Engineer: The target is the diversity-generating retroelement protein Avd from Candidatus Brocadiia bacterium.

Target sequence: MSEDLPVLNAWSDFLDWFFDTLDRFPKKVRFTLTTRLLNLSLDVLEDLIDAKYTSKQEKVLLLNAANRKIEKLRVLSRLCLKKQIFQPRDYERMAKELQFAGAQVGGWLKEAKQKI

Starting minibinder: LEEVKEMVEDPKNQIPNVKPNMVTAKELIPQHPPGSEIRVALEEALIAYPKNKPEFKAEHVELKAELARLEAESEGA

Predicted complex (target, then binder):
Amino acid sequence: MSEDLPVLNAWSDFLDWFFDTLDRFPKKVRFTLTTRLLNLSLDVLEDLIDAKYTSKQEKVLLLNAANRKIEKLRVLSRLCLKKQIFQPRDYERMAKELQFAGAQVGGWLKEAKQKI
Amino acid sequence: LEEVKEMVEDPKNQIPNVKPNMVTAKELIPQHPPGSEIRVALEEALIAYPKNKPEFKAEHVELKAELARLEAESEGA
Repeated sequence: MSEDLPVLNAWSDFLDWFFDTLDRFPKKVRFTLTTRLLNLSLDVLEDLIDAKYTSKQEKVLLLNAANRKIEKLRVLSRLCLKKQIFQPRDYERMAKELQFAGAQVGGWLKEAKQKI
Repeated sequence: LEEVKEMVEDPKNQIPNVKPNMVTAKELIPQHPPGSEIRVALEEALIAYPKNKPEFKAEHVELKAELARLEAESEGA
């Protein structure tokens, strides 16, 4: 039915790239910052999947949670860029992916709120 | 292996992360609209990379001047 949400496809493609990118992080941040980034990105995936199968009111709550986690990823990715944990091209890629996901979640959130 | 050989043989890439990242950030900045999130973040990073590193002091000054020029062009042109 509406099982192929663009944001889910995009987030899955992002995760594929992101996992490879996280493997290149310096050892000293690998079990702290890398774990935090990984968990946030997976939590977003879970929130989006759950939002697919829940009621409109729960859907709004899950989409707000996903949106906040996406914003946390935007802030952390900018920090990673400044600290040279990200190369500039990796930051550019991630920022574009996060902008797209944020726009999709925002549109989905607006739609869900209209039907309450 | 080929990507690694290019990095080793290229004089610009024989310096660790600071110089290659500065080069790449400079290449990416004009590809984004002035004031955009990506461009602002790259500009801030470009300034931060050589900051407080004596071996890059001249490059830091030149980079700040170049970014000011690009910003003036986008605002004044």

Analyst: All structures, gains, losses and neutral effects described here are computed estimates, not measurements.

Engineer: What does I to M at position 38, in the binder's second helix, do in the first round?

Analyst: Predicted binding is reduced. The binder's I38 rests against target A95 and Q99. Methionine keeps A95, leaves Q99 and reaches target Y91, E92 and K96. Touching more residues need not mean a better fit, and the branched, less flexible isoleucine may suit this helical surface better. The starting design remains the parent sequence, on which the next change is made.

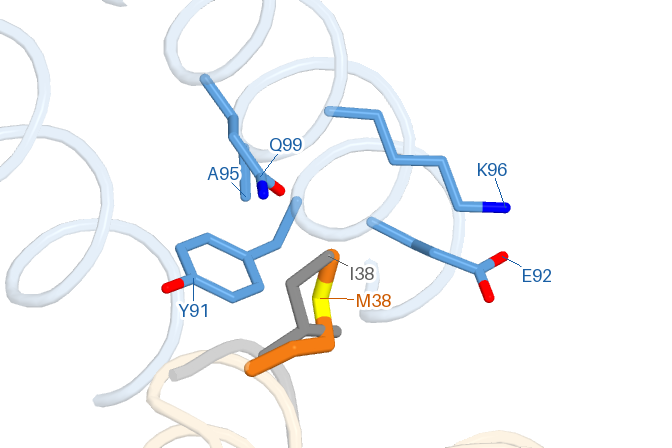
I to M at position 38, with the old side chain gray, the new one orange, and target Y91, E92, A95, K96 and Q99 blue. Throughout, dashed lines are the polar contacts of just the one model drawn; only those that persist from model to model count as bonds in the text.

Engineer: What about A to W at position 25, in the first helix, with Y to H at position 49, in the second?

Analyst: That design is predicted to bind far worse, and it has no reliable bound structure. In the parent sequence, binder A25 touches target P88, while binder Y49 hydrogen-bonds to the backbone of target L81 and lies against K82 and Q84. Tryptophan may crowd the proline, or histidine may fall short of that backbone. Neither change is kept.

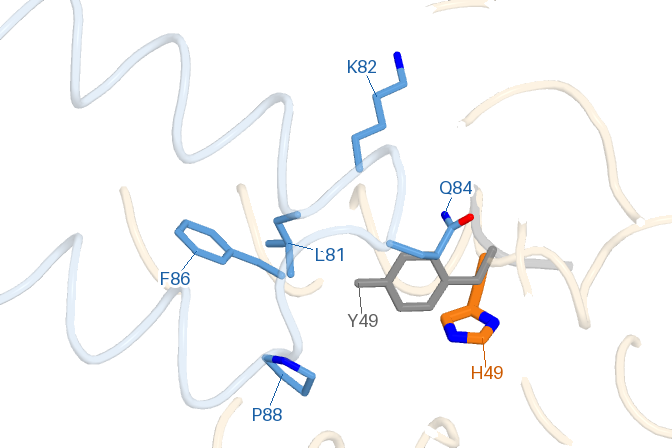
Y to H at position 49, with target L81, K82, Q84, F86 and P88.

Engineer: Next come L to S at position 28 and A to Y at position 45, one in each helix.

Analyst: The pair is computed to be strongly unfavorable and is dropped. The binder's placement becomes uncertain, leaving only the old contacts as clues. Binder L28 covers target P88, R89 and E92, and binder A45 sits against target L81. Serine probably gives up nonpolar packing, while tyrosine may not fit where a methyl group does. Either could account for the loss.

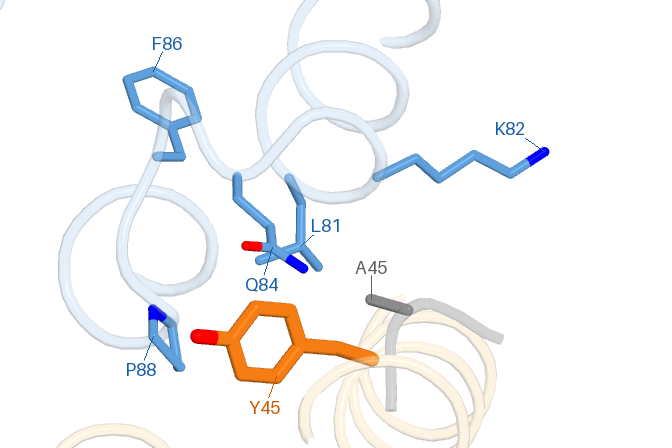
A to Y at position 45, with target L81, K82, Q84, F86 and P88.

Engineer: How does Q to R at position 14, in the first helix, fare?

Analyst: Predicted binding is essentially unchanged. Neither side chain makes lasting contact with the target, so the added positive charge appears to have no partner. The parent sequence keeps Q14.

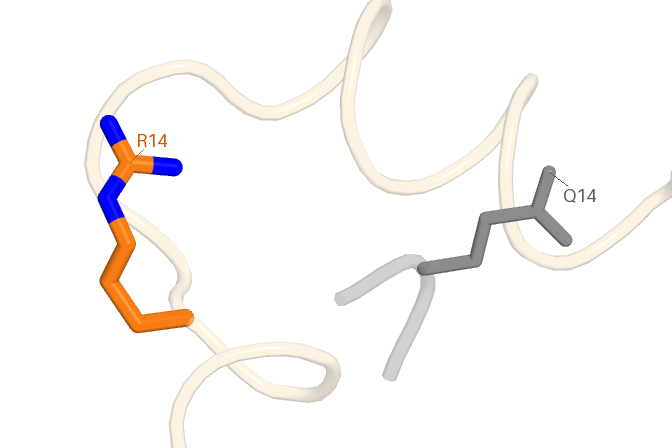
Q to R at position 14, with the old binder overlaid on the new pose and no target residue near enough to draw.

Engineer: And P to I at position 11, in the same helix?

Analyst: Predicted affinity is higher, and this becomes the parent sequence. Neither residue engages the target consistently, but contacts shift elsewhere. Binder D10 now touches target P26 and hydrogen-bonds to the K27 backbone, and binder N52 bonds to the backbone of target K82. Binder N21 loses its hydrogen bond to target Q84. Proline restricts the backbone and lacks an amide hydrogen, so replacing it may let the helix settle into a better position.

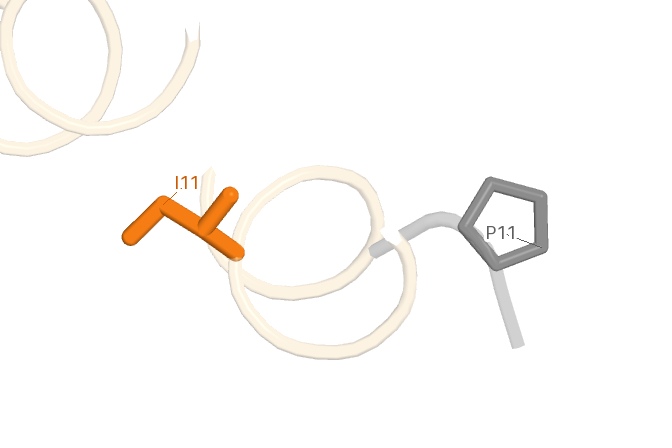
P to I at position 11, with the old binder overlaid on the new pose and no target residue within drawing range.

Engineer: What happens with D to N at position 10 and Y to R at position 49?

Analyst: Predicted binding is greatly reduced, with no dependable docked arrangement, so both are discarded. Each original residue hydrogen-bonds to the target's backbone, binder D10 at K27 and binder Y49 at L81. Asparagine removes a negative charge beside target K27 and K28, and arginine replaces an aromatic ring with a positive group near target K82. Both could be poor matches for these basic patches, but their effects cannot be separated.

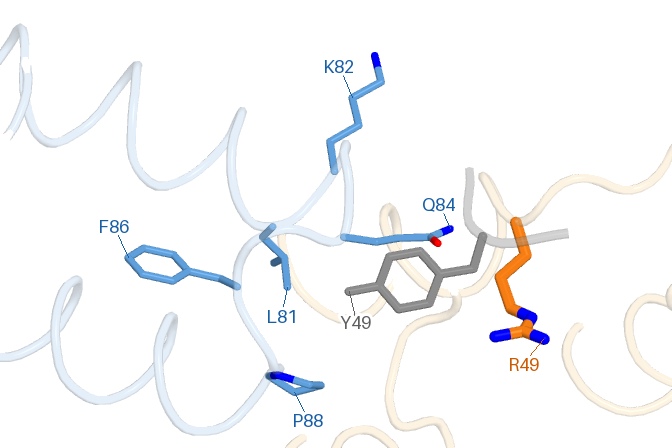
Y to R at position 49, with target L81, K82, Q84, F86 and P88.

Engineer: What comes of A to G at position 41, in the second helix?

Analyst: The change is computed to be about neutral. Binder A41 nestles against target R78 and Y91, whereas glycine only grazes them and L81. Binder L42 gains contact with target Y91, and binder E37 loses its hydrogen bond to target Q99. The neighboring leucine may partly make up for the missing methyl group. A41 stays.

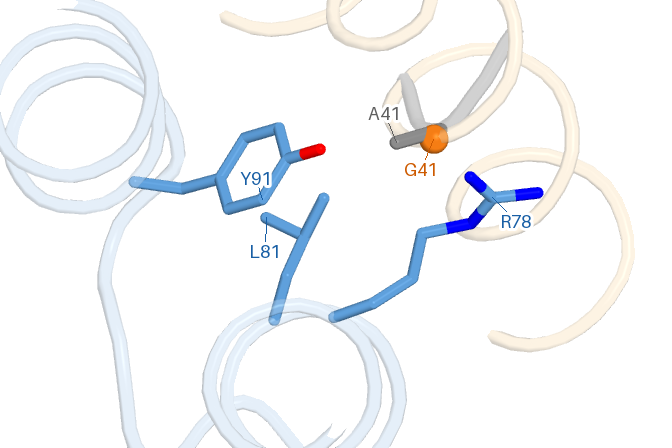
A to G at position 41, with target R78, L81 and Y91.

Engineer: This round pairs E to L at position 3 with A to I at position 25, both in the first helix.

Analyst: Predicted affinity is about the same, and the parent sequence stands. Binder L3 still touches target K27, and binder I25 still touches target P88. Binder Q14 gains hydrogen bonds with target Q84, and binder E44 gains a salt bridge to target K82. However, binder L42 leaves target L81 and P88, and binder N52 loses its bond to target Q84. The gains and losses may cancel.

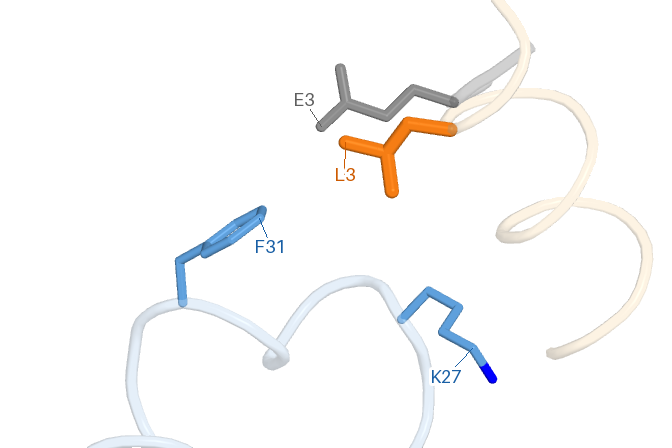
E to L at position 3, with target K27 and F31.

Engineer: Suppose A to I at position 25 comes with T to V at position 24 and Y to W at position 49?

Analyst: That combination is predicted to bind worse and is set aside. Binder V24 adds target R89 to the P88 contact that threonine makes, and binder I25 stays on P88. Binder W49 keeps the bond to the target's L81 backbone and the contact with Q84, but trades K82 for P88. Binder L42 again leaves target L81 and P88. Since that loss and I25 also occur in the neutral previous round, suspicion falls more on positions 24 and 49, though neither is isolated.

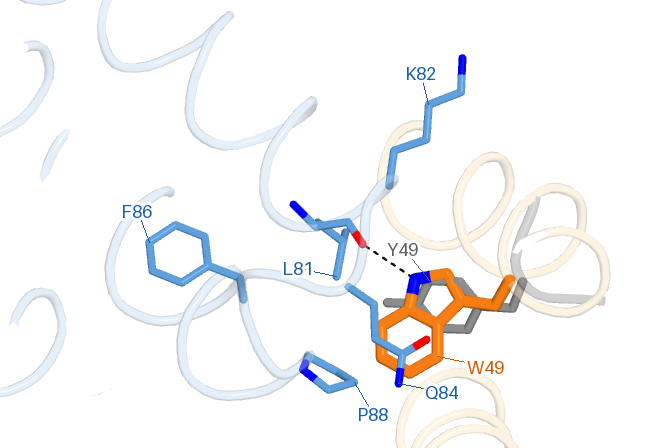
Y to W at position 49, with target L81, K82, Q84, F86 and P88.

Engineer: How about E to I at position 6, in the first helix, and E to M at position 44, in the second?

Analyst: Predicted binding is roughly unchanged, so neither is adopted. Binder I6 lies against target K27 as the glutamate does. Binder M44 loses the salt bridge to target R78 and finds no stable contact. Binder E37 takes up R78 instead, giving up its hydrogen bond to target Q99. That exchange of acidic partners may cushion the loss.

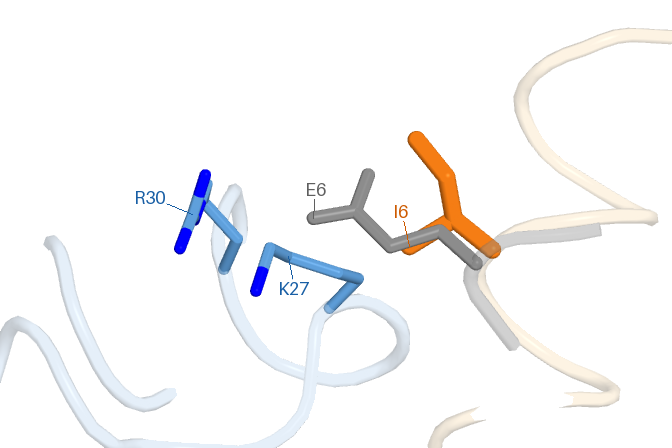
E to I at position 6, with target K27 and R30.

Engineer: And at the same sites, E to S at position 6 with E to F at position 44?

Analyst: This pair is also computed to be about neutral, and the parent sequence is retained. Even the small serine touches target K27, while phenylalanine has no persistent partner. Binder E37 again switches from target Q99 to R78. Position 6 seems tolerant of size and polarity, and E44 seems replaceable when another acid can reach the arginine.

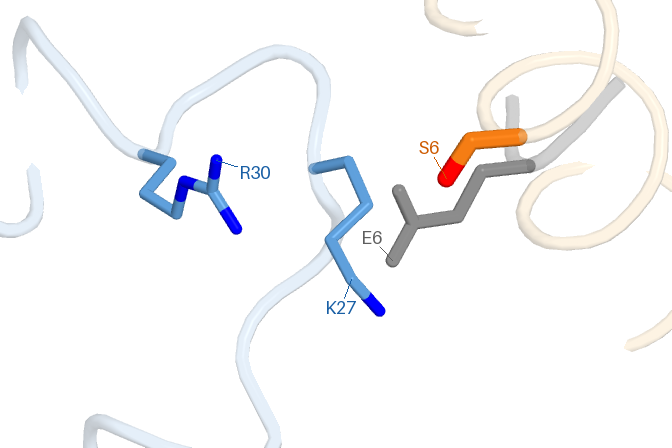
E to S at position 6, with target K27 and R30.

Engineer: What follows from N to Y at position 21, in the first helix, and H to E at position 32, in the loop between the helices?

Analyst: Predicted affinity is far lower, and no trustworthy pose emerges. In the parent sequence, binder N21 touches target P88, and binder H32 rests on target E92 and hydrogen-bonds to it. A glutamate there would plausibly repel E92, and tyrosine might be too bulky beside P88. Both changes are left behind.

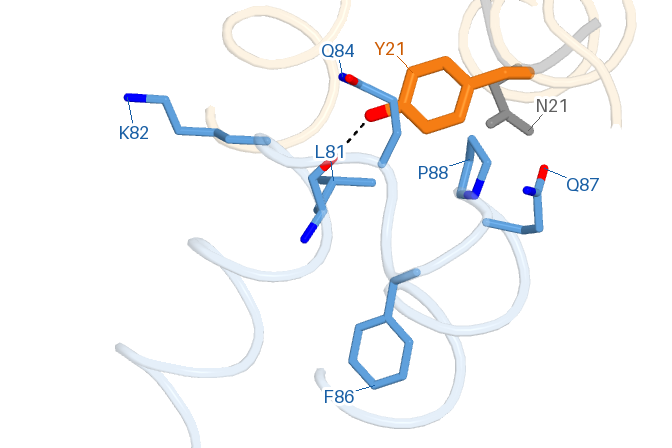
N to Y at position 21, with target L81, K82, Q84, F86, Q87 and P88.

Engineer: Now take P to H at position 20, in the first helix, with H to Y at position 32.

Analyst: Predicted binding is improved, and both enter the parent sequence. Binder Y32 preserves the packing and hydrogen bond with target E92 and adds both kinds of contact with target K96. The longer aromatic side chain, tipped with a hydroxyl, seems able to span these residues a helical turn apart. Position 20 has no regular target contact before or after, which makes tyrosine the likelier contributor, although removing the proline could also matter.

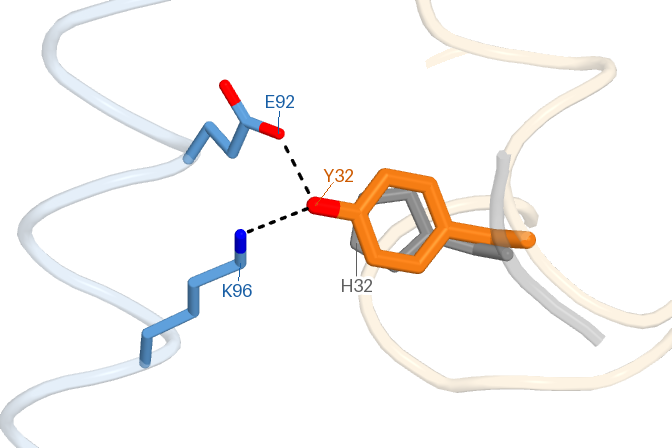
H to Y at position 32, with target E92 and K96.

Engineer: What about L to M at position 1, at the binder's tip, plus N to E at position 13 and Q to A at position 14, in the first helix?

Analyst: Together they are computed to be favorable, and all three are carried forward. Positions 1 and 13 have no sustained target contact in either design. Binder Q14 only brushes target P26, and A14 only brushes target Q84. These contacts do not explain the gain. Alanine's preference for helices could help, but no single change can take the credit.

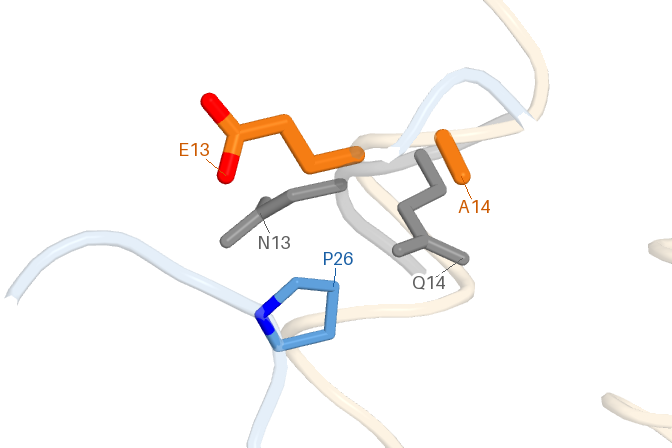
Q to A at position 14 and N to E at position 13, with target P26.

Engineer: How do V to I at position 8 and I to A at position 47, one in each helix, compare?

Analyst: Predicted affinity stays about level. Neither position holds a contact with the target, before or after. Binder E44 picks up a salt bridge to target K82, with no clear overall benefit. The parent sequence stays as it is.

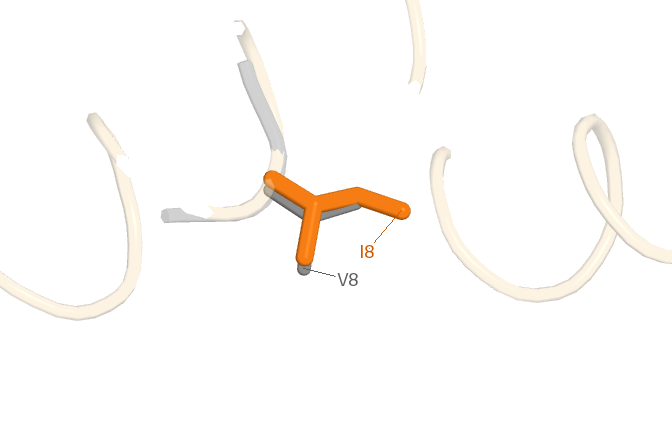
V to I at position 8, with no target residue close enough to show.

Engineer: And K to V at position 51, E to I at position 71 and G to A at position 76, all in the second helix?

Analyst: That design is predicted to bind far worse and is not kept. None of these positions touches the target consistently in either design. Yet binder E3 and M7 lose target K27, and binder D10 loses its packing against target P26. Binder N21 gains a hydrogen bond to target Q84 and binder A25 gains contact with target P88, apparently without compensating. The changes may indirectly shift the start of the first helix, but the contacts do not reveal how.

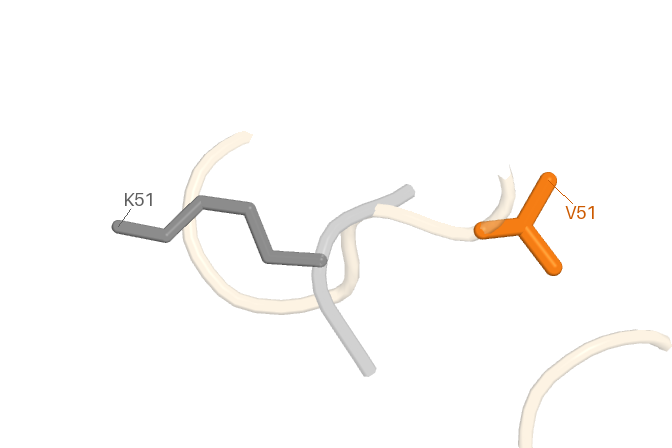
K to V at position 51, with the old binder overlaid on the new pose and no target residue near enough to draw.

Engineer: Which design comes out best overall?

Analyst: The current parent sequence, which is predicted to bind far better than the start and has a confidently modelled interface. Its new residues are M1, I11, E13, A14, H20 and Y32.

Final sequence: MEEVKEMVEDIKEAIPNVKHNMVTAKELIPQYPPGSEIRVALEEALIAYPKNKPEFKAEHVELKAELARLEAESEGA

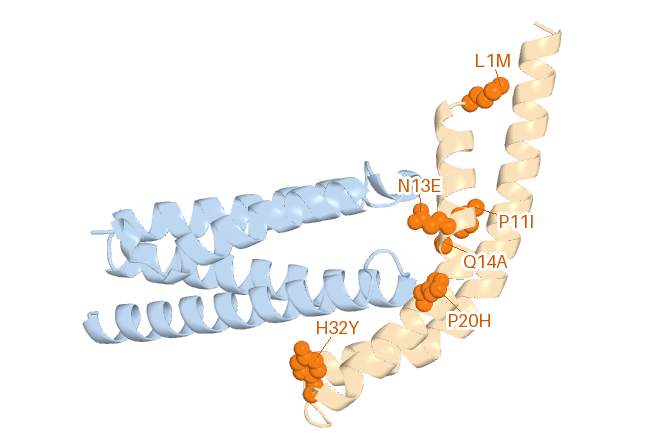
The whole final complex, with the target pale blue, the binder pale orange and side chains that differ from the start as orange spheres.

Engineer: So what does this target want from a binder?

Analyst: The predictions favor a nonpolar center, with binder L28, I38, A41, L42 and A45 covering the target surface around L81, P88, Y91 and A95. Isoleucine is preferred to methionine at 38. Around that center, they favor side chains that both pack and hydrogen-bond: binder Y32 at target E92 and K96, binder Y49 at the target's L81 backbone, and binder D10 at target P26 and K27, with isoleucine rather than proline next door at 11.

Binder acids meet the target's basic residues in the final model: E6 with K27 and R30, E27 with R89, E44 with R78, and E59 with K28. Of these, E6 and E44 appear replaceable, at least in an earlier parent sequence.

The predictions disfavor designs that replace the binder's Y49 or D10, shrink L28 to serine, put an acid at 32, or place large aromatics at 21, 25 or 45. Those warnings come from combined changes, so each is tentative. Positions away from the interface also deserve care, since changes there accompany both higher and much lower predicted affinity.